# Mutating a nanobody against a PLAT domain-containing protein

The target, a PLAT domain-containing protein from Acetivibrio straminisolvens (possibly one domain of it): MDNFINRDEGLGICRLQVVIKTSNDLWSGTDDNVYMEIKFDDGEHKVYLNTDWHNDFERGDVDTFNINLPRRVQKSSIKSFEFYKKGSDDWKIEWIKISDIETGEVLCYEQGINRKLNLSGERVVISSGYWNDPV

The starting binder, a nanobody (VHH): QVQLVESGGGLVQAGGSLRLSCAASGFTSSRSETHWYRQAPGKEREWVAAINYPGGNTHYADSVKGRFTISRDNAKNTVYLQMNSLKPEDTAVYYCNVLVINPDKTVDEYWGQGTQVTVSS

Here is the predicted structure of the unmutated complex.
């Protein structure tokens, strides 16, 4: 007897690799505390990427973070990846790449951001949106 | 439940002083950061100052450096913002913002309801 498998649902995602490139431009790095928020259909998950005002985002760095999700979720239930900081430093991000650690699938790769985050509370928001392949 | 209660706002003449308090309750333990934000009418909320738990790490926006001092009394679980040499542009609702940093790297974020500071000429 064949089981019907929902092909859109897969096994789901529980661990992310987040890779962030800080711009090579002068004054692009930050010592400010940096956070990531992952928004789902039914909630959110917030983690720190930099705390205690350590200098983890130096100019030109590529930094990698392994993030555990609170539960295994379907890709379709992730609405956005959001990055923000608190403090008065500028932080200029060049690109961000987010992958499912278990499968290696790249969920998003936002290039050419080149936007400063500062004291005004701006966020880099990457809507996970549906990445449709041609039918 | 975590509760944050701001107090100490009010009306003051330019050049005067006020001390804001953010009294926190309901933390079970762990590392935290306390931030002060302010929001003037028609403007975006803006970061002002921060202090870590248990203290010793303080940070300020350029617009308030030398005039504002953030501190904490750990016995009372209360963070203070001493505001000296107040200017009309300091007029805003001031919000206490606490981030509790958990051992699993998750962050719980809390906001107070705000306290009004009005600086008149």
């Amino acid at each position: 007897m064949d089981n019907f498998i929902n092909r859109d649902e897969g096994l789901g995602i529980c661990r992310l690799q987040v890779v962030i490139k800080t711009s090579n431009d002068l004054w692009s790095g930050t010592d400010d505390n940096v956070y990531m928020e992952i928004k789902f259909d039914d909630g959110e998950h917030k983690v720190y990427l930099n705390t205690d005002w350590h200098n983890d985002f130096e100019r030109g760095d590529v930094d990698t973070f392994n993030i555990n999700l609170p539960r295994r979720v379907q890709k379709s239930s992730i609405k956005s990846f959001e990055f923000y900081k608190k403090g008065s430093d500028d932080w200029k991000i060049e690109w961000i790449k987010i992958s499912d650690i278990e499968t290696g699938e790249v969920l998003c790769y936002e290039q050419g951001i080149n936007r400063k985050l500062n004291l005004s509370g701006e966020r880099v928001v990457i809507s996970s949106g549906y990445w449709n392949d041609p039918v | 439940q975590v509760q944050l209660v701001e107090s100490g706002g009010g009306l003051v003449q330019a050049g005067g002083s006020l001390r804001l308090s953010c009294a926190a309750s309901g933390f079970t333990s762990s590392r935290s950061e306390t931030h002060w934000y302010r929001q003037a009418p028609g403007k975006e909320r803006e970061w002002v100052a921060a202090i870590n738990y248990p203290g010793g790490n303080t940070h300020y926006a350029d617009s308030v450096k030398g005039r504002f001092t953030i501190s904490r009394d750990n016995a009372k679980n209360t963070v203070y913002l001493q505001m000296n040499s107040l200017k009309p542009e300091d007029t805003a609702v001031y919000y206490c913002n606490v981030l509790v940093i958990n051992p699993d790297k998750t962050v719980d974020e809390y906001w107070g309801q705000g306290t009004q500071v009005t600086v008149s000429s």

The site included a target strand carrying K46, V47 and Y48, nearby strand residues N33, Y35 and K86, and loop residues such as D52, G87 and S88. The nanobody's third binding loop, CDR3, paired its backbone with target K46 and Y48, while CDR1, CDR2 and the framework met the surrounding surface. Residues are numbered sequentially along each chain, not by an antibody scheme.

All structures and binding changes described here were predicted by computation, not observed in experiments. A script chose the mutations, making each mutant from the best design so far.

## Mutant 1: H35P and V107I

Binder H35 rested against target K86. Binder V107 touched target Y35, K46, V47 and Y48 and shared a backbone hydrogen bond with K46. With H35P and V107I in place, the binder was predicted to bind far worse, and both were discarded.

No reliable pose emerged. Proline lacks a backbone NH and may have distorted the nanobody's strand, although the two mutations were not tested separately.

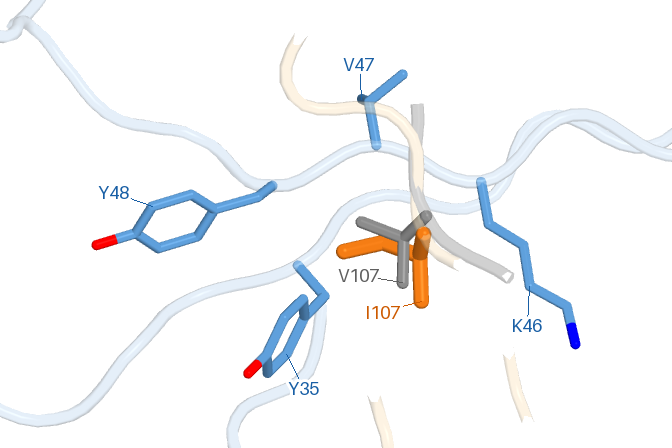
V107I is shown beside target Y35, K46, V47 and Y48, with the old side chain gray, the new one orange and target residues blue. Each close-up shows one of several predicted models, with close polar atoms joined by dashes; the text counts only contacts that most of the models share.

## Mutant 2: N52W and V107T

Binder N52, in CDR2, lay against target W53 and became tryptophan, while V107, on the target strand, became threonine. Predicted affinity fell sharply, so the starting design stayed.

The complex could not be modelled with confidence. Tryptophan may have been too bulky, or threonine's hydroxyl may have suited the strand's surface less well than valine's methyl group.

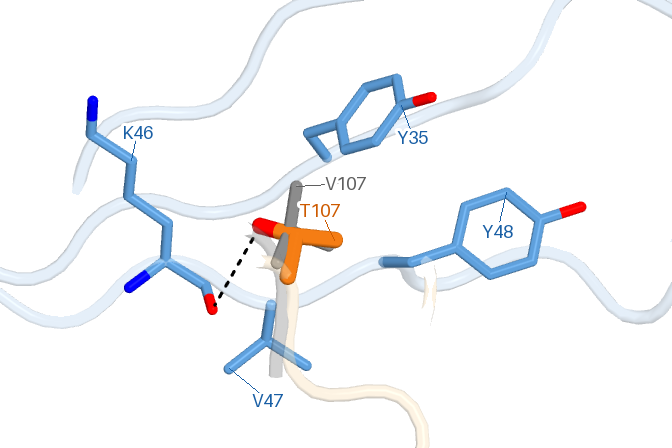
V107T is shown with target Y35, K46, V47 and Y48.

## Mutant 3: K105N and T106L

Binder K105 lay against target Y48 and paired with its backbone, while binder T106 only grazed target H45, K46 and V47. K105N and T106L together seemed favorable to predicted binding, and this mutant became the best design so far.

N105 kept both interactions with Y48, and L106 reached target P70. Binder D104 gained packing and a hydrogen bond with target N68, and binder E109 settled against target K46, although V107 lost touch with target Y35. Leucine against a nonpolar proline ring offered a plausible explanation, but the credit belonged to the pair.

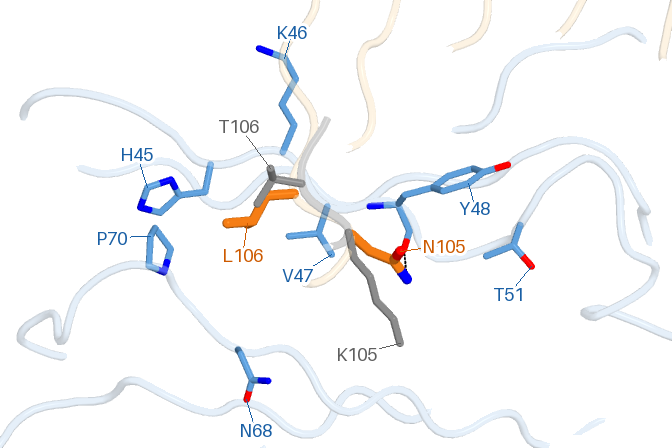
K105N and T106L are shown with target residues including K46, Y48, N68 and P70.

## Mutant 4: N52F and N97Y

Two binder asparagines became aromatic: N52, which touched target W53, and N97, which hydrogen-bonded to target K86. With N52F and N97Y, the binder was expected to bind much more weakly, and neither was kept.

There was no trustworthy pose to inspect. Either ring could have crowded a space that accommodated a small amide.

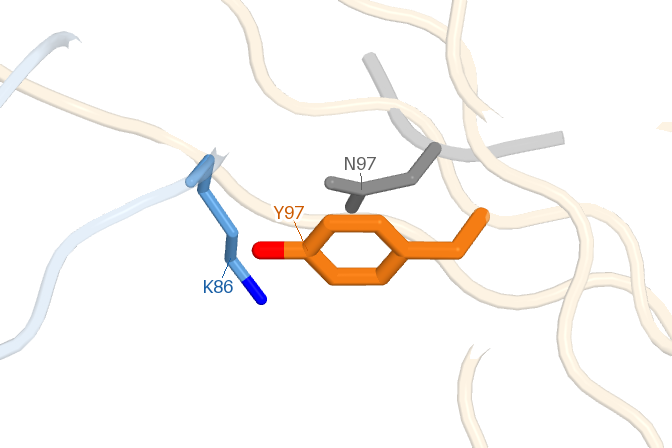
N97Y is shown beside target K86.

## Mutant 5: L106I and V107Y

Binder L106 contacted target P70, and its neighbor V107 lay across target K46, V47 and Y48. Predicted affinity for the L106I and V107Y mutant went down, leaving mutant 3 in place.

I106 still touched P70. Y107 preserved the strand contacts, reached target Y35 and added a hydrogen bond to target Y84. These contacts did not explain the decline, a reminder that a busier interface need not be a better one.

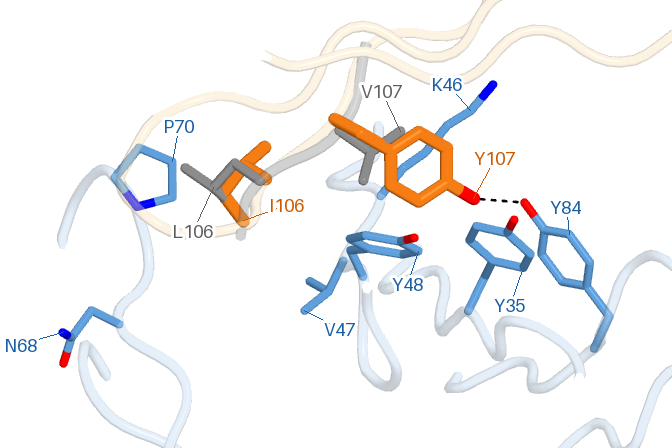
V107Y and L106I are shown with target residues including Y35, Y48, P70 and Y84.

## Mutant 6: N105Y and V107L

Binder N105 and V107 packed along the target strand, making backbone hydrogen bonds to Y48 and K46, respectively. Placed in the best design so far, N105Y and V107L appeared strongly unfavorable to modelled binding and were dropped.

No dependable pose was found. Both new residues could still form backbone bonds in principle, so their side chains may have fitted poorly where the strands met.

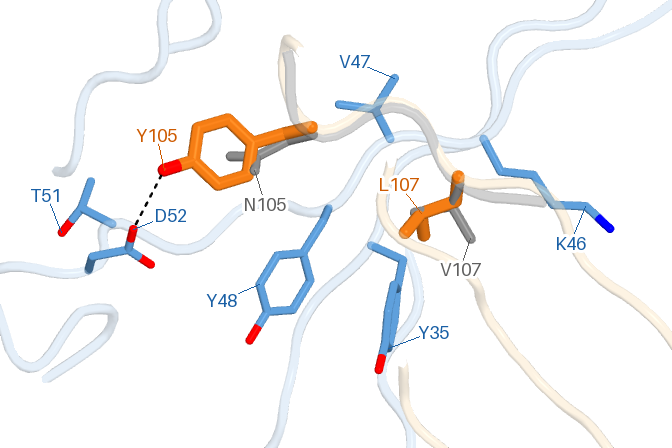
V107L and N105Y are shown with target residues including Y35, K46, Y48 and D52.

## Mutant 7: E33V and N52D

In the best design so far, binder E33 hydrogen-bonded to target N33, Y35 and Y48, and binder N52 touched target W53. With E33V and N52D in place, predicted binding was far worse, and the pair was rejected.

The binder could not be placed confidently. Valine removed hydrogen-bonding groups and aspartate introduced a charge near an aromatic ring, but the cause remained unresolved.

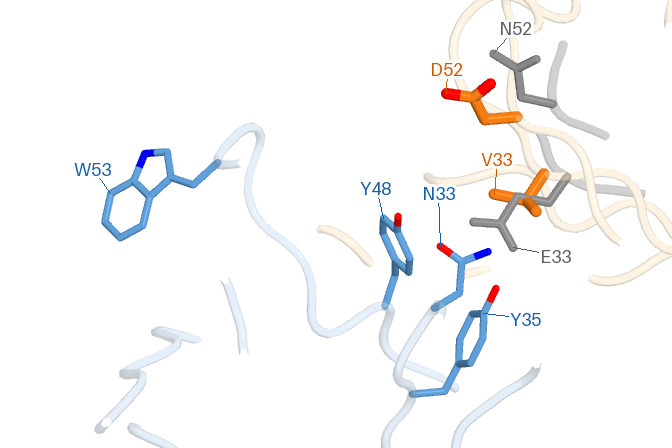
E33V and N52D are shown with target N33, Y35, Y48 and W53.

## Mutant 8: E33Q and L106F

Binder E33, bonded to target N33, Y35 and Y48, became its neutral counterpart glutamine, and L106, against target P70, became phenylalanine. Predicted affinity stayed about the same, so mutant 3 was retained.

Q33 kept the bonds to N33 and Y35, suggesting that a negative charge was unnecessary there. F106 leaned on target H45 instead of P70, and binder E109 lost its packing against target K46.

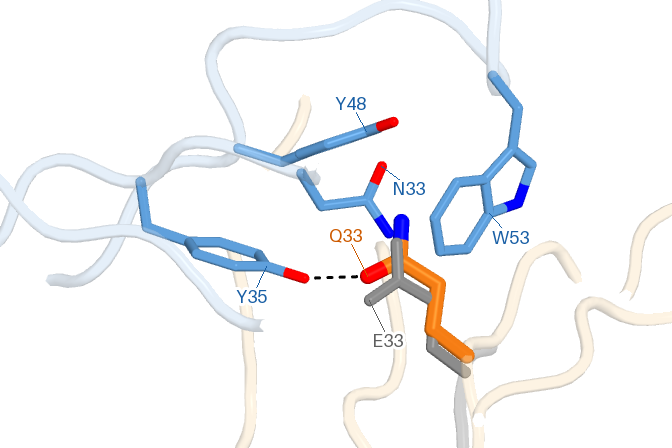
E33Q is shown with target N33, Y35, Y48 and W53.

## Mutant 9: E33F and I51V

Besides making its hydrogen bonds, binder E33 rested on target Y48, whereas binder I51 had no consistent target contact. E33F and I51V seemed inconsequential for predicted binding and were not carried forward.

F33 packed against target N33 and Y48, V51 stayed out of contact, and binder V107 regained target Y35. Packing may have compensated for the lost hydrogen bonds.

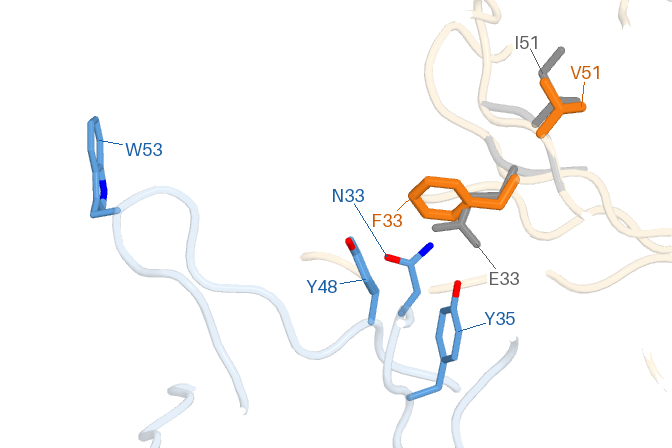
E33F and I51V are shown with target N33, Y35, Y48 and W53.

## Mutant 10: D104I and V107E

Binder D104 hydrogen-bonded to target N68, and V107 covered target K46, V47 and Y48. With D104I and V107E, the binder was predicted to bind far worse, and both were set aside.

No convincing pose resulted. Isoleucine could not replace aspartate's side-chain hydrogen bonding, and glutamate may have been costly to bury, even near positively charged K46.

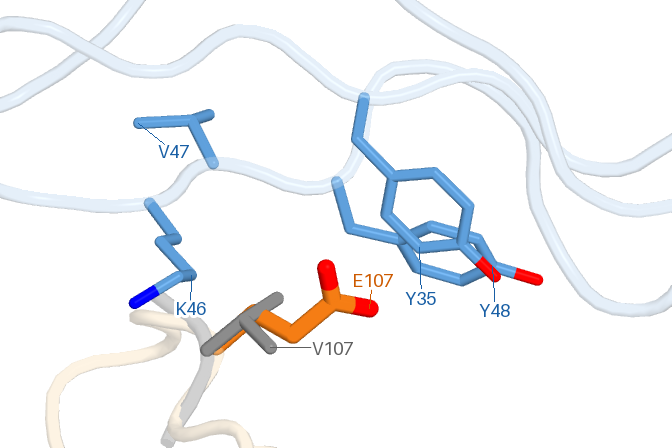
V107E is laid onto the earlier design's pose beside target Y35, K46, V47 and Y48.

## Mutant 11: E33Q and V107I

Two earlier mutations were now combined, at binder E33, which bonded to target N33, Y35 and Y48, and at V107 on the target strand. Predicted affinity for the E33Q and V107I mutant went up, making it the best design so far.

Q33 bonded only to Y35. I107 kept the strand contacts and also reached Y35, so its extra carbon may have filled a gap while preserving valine's branching near the backbone. Neither mutation was isolated, but the result pointed toward H35P as the likelier problem in mutant 1.

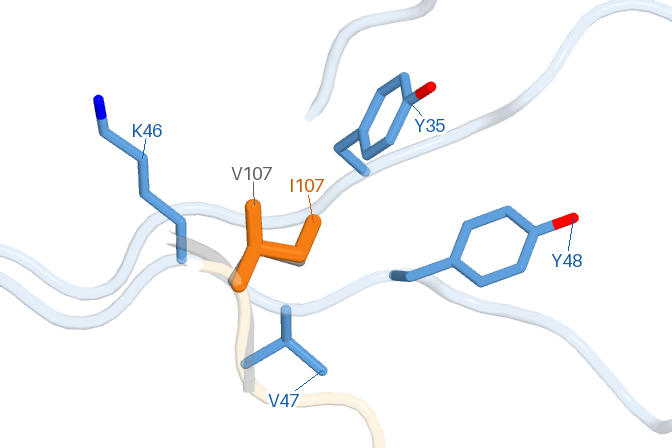
V107I is shown with target Y35, K46, V47 and Y48.

## Mutant 12: L99F and D104R

Binder L99 sat against target Y35 and K86, while D104 bonded to target N68. In the best design so far, L99F and D104R seemed highly unfavorable to computed binding, so mutant 11 stood.

The pose was too uncertain to give contacts. Phenylalanine may have overfilled the leucine's space, or the long, positive arginine may have disturbed CDR3.

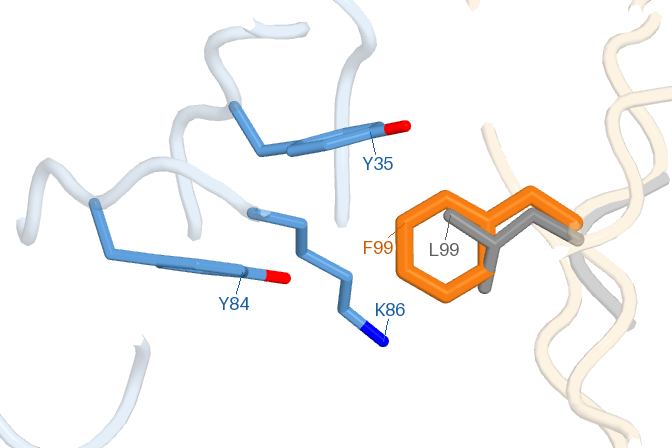
L99F is shown with target Y35, Y84 and K86.

## Mutant 13: V100L and D104N

Binder V100 made no lasting target contact, and D104 both touched and hydrogen-bonded to target N68. With V100L and D104N in place, the binder was predicted to bind better, and both were carried forward.

L100 remained out of contact, and N104 only brushed N68. Elsewhere, binder H59 met target D32 and binder K65 hydrogen-bonded to target S88, while target K86 lost its interactions with binder N97, L99 and E109. The mutated residues' own contacts did not explain the gain; the pair may have subtly changed how the nanobody sat.

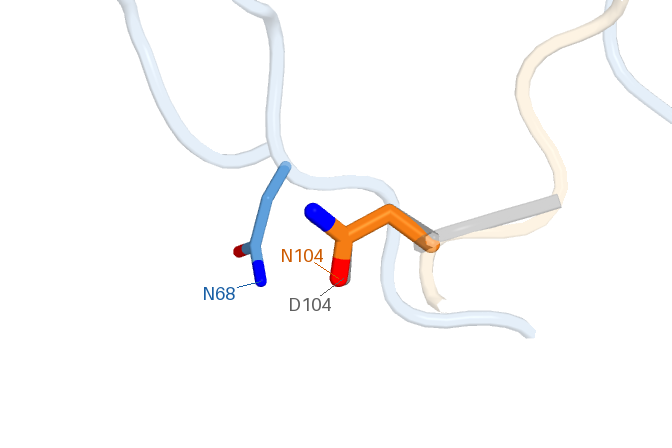
D104N is shown beside target N68.

## Mutant 14: H59T and L106D

Binder H59 now rested on target D32, and L106 on target P70. Predicted affinity for the H59T and L106D mutant dropped steeply, and it was discarded.

The pose shifted. T59 had no stable contact, D106 touched and hydrogen-bonded to target H45, and binder H35 lost a hydrogen bond it had been making to target Y35. Giving up packing at both D32 and P70 probably outweighed the new polar contact.

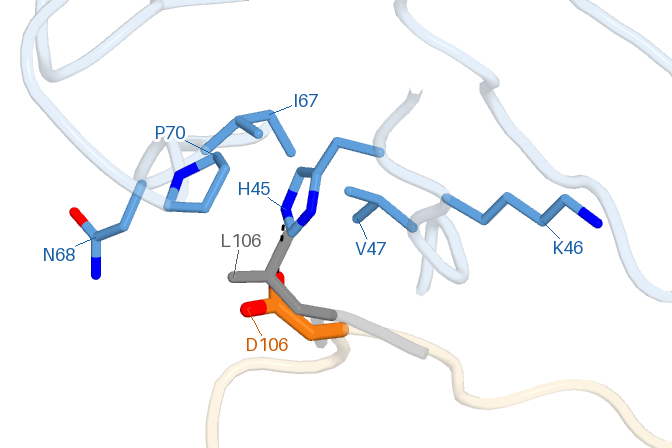
L106D is shown with target residues including H45, V47, N68 and P70.

## Mutant 15: T28I and N52D

Neither binder T28 nor, by this stage, N52 touched the target consistently. T28I and N52D appeared to make little difference to predicted binding, and mutant 13 was retained.

Neither new residue formed a steady contact, which probably explained the tolerance. This did not clear N52D in mutant 7, whose parent still touched target W53 through that position.

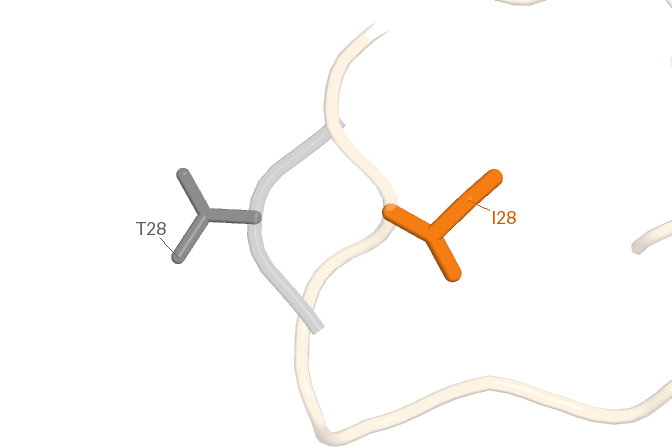
T28I is shown with no target residue close enough to be drawn.

## Mutant 16: R31N and L106F

Binder R31, originally salt-bridged to target D52, now only skimmed D52 and Y48, while L106 still contacted target P70. With R31N and L106F, the binder was expected to bind far worse, and neither was kept.

N31 made no regular contact, and F106 spread across target H45, V47, N68 and P70. Binder N97, L99 and E109 regained target K86, while the H59 contact with D32 and the K65 bond to S88 disappeared, reversing the exchange seen in mutant 13. That reversal, or losing arginine's charge near D52, may have mattered. Since mutant 8 had tolerated L106F, the ring alone could not safely be blamed.

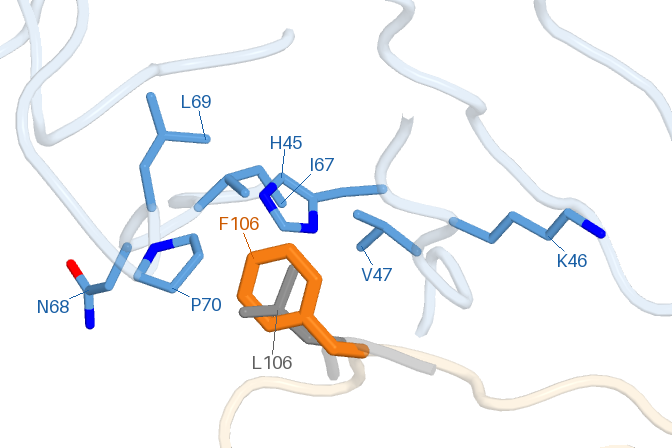
L106F is shown with target residues including H45, V47, N68 and P70.

## Mutant 17: H35G and L106F

Binder H35 hydrogen-bonded to target Y35 and lay against target K86, and L106 touched target P70. Predicted affinity for the H35G and L106F mutant fell greatly, so it was rejected.

No credible pose remained. Glycine removed a side chain that linked two target residues, a likely cost consistent with mutant 1, although L106F may also have contributed.

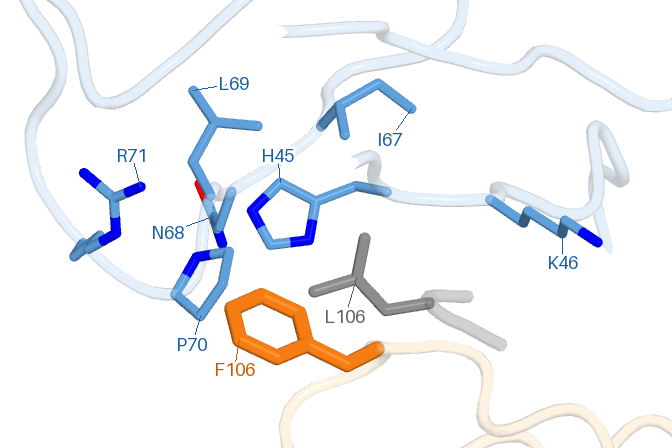
L106F is laid onto the earlier design's pose near target residues including H45, N68 and P70.

## The final design and what the target wants

The best design overall was mutant 13: QVQLVESGGGLVQAGGSLRLSCAASGFTSSRSQTHWYRQAPGKEREWVAAINYPGGNTHYADSVKGRFTISRDNAKNTVYLQMNSLKPEDTAVYYCNVLLINPNNLIDEYWGQGTQVTVSS

It carried E33Q, V100L, D104N, K105N, T106L and V107I. Its interface was modelled with confidence, and it was predicted to bind far better than the starting nanobody.

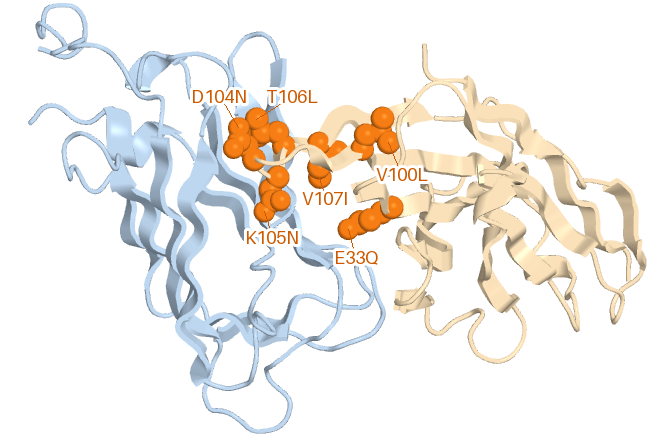
The final complex is shown with the target pale blue, the binder pale orange and the side chains that differ from the start as orange spheres.

The predictions favored a CDR3 that paired its backbone with target Y48 and K46 through binder positions 105 and 107. The preferred side chains were asparagine at 105, leucine at 106 against target P70, and isoleucine at 107 reaching target Y35. Around them, binder L99 and I101 supplied nonpolar packing on target Y35 and Y48, and E109 formed a salt bridge with K46.

Beyond CDR3, the favored design held target Y35 with binder Q33 and H35, and target K86 with binder H35, Y37 and W47. Binder H59 met target D32, while Y60 and K65 bonded to target S88. Position 33 accepted glutamate, glutamine or phenylalanine, and neutral asparagine served at 104 alongside leucine at 100.

Because mutations came in pairs, the warnings were less certain. The predictions disfavored designs with proline or glycine at binder position 35, aromatic rings at 52, 97, 99 or 105, isoleucine or arginine at 104, or aspartate at 106. At 107, mutants with threonine, glutamate, leucine or tyrosine all fared worse, pointing to a compact, nonpolar side chain branched close to the backbone.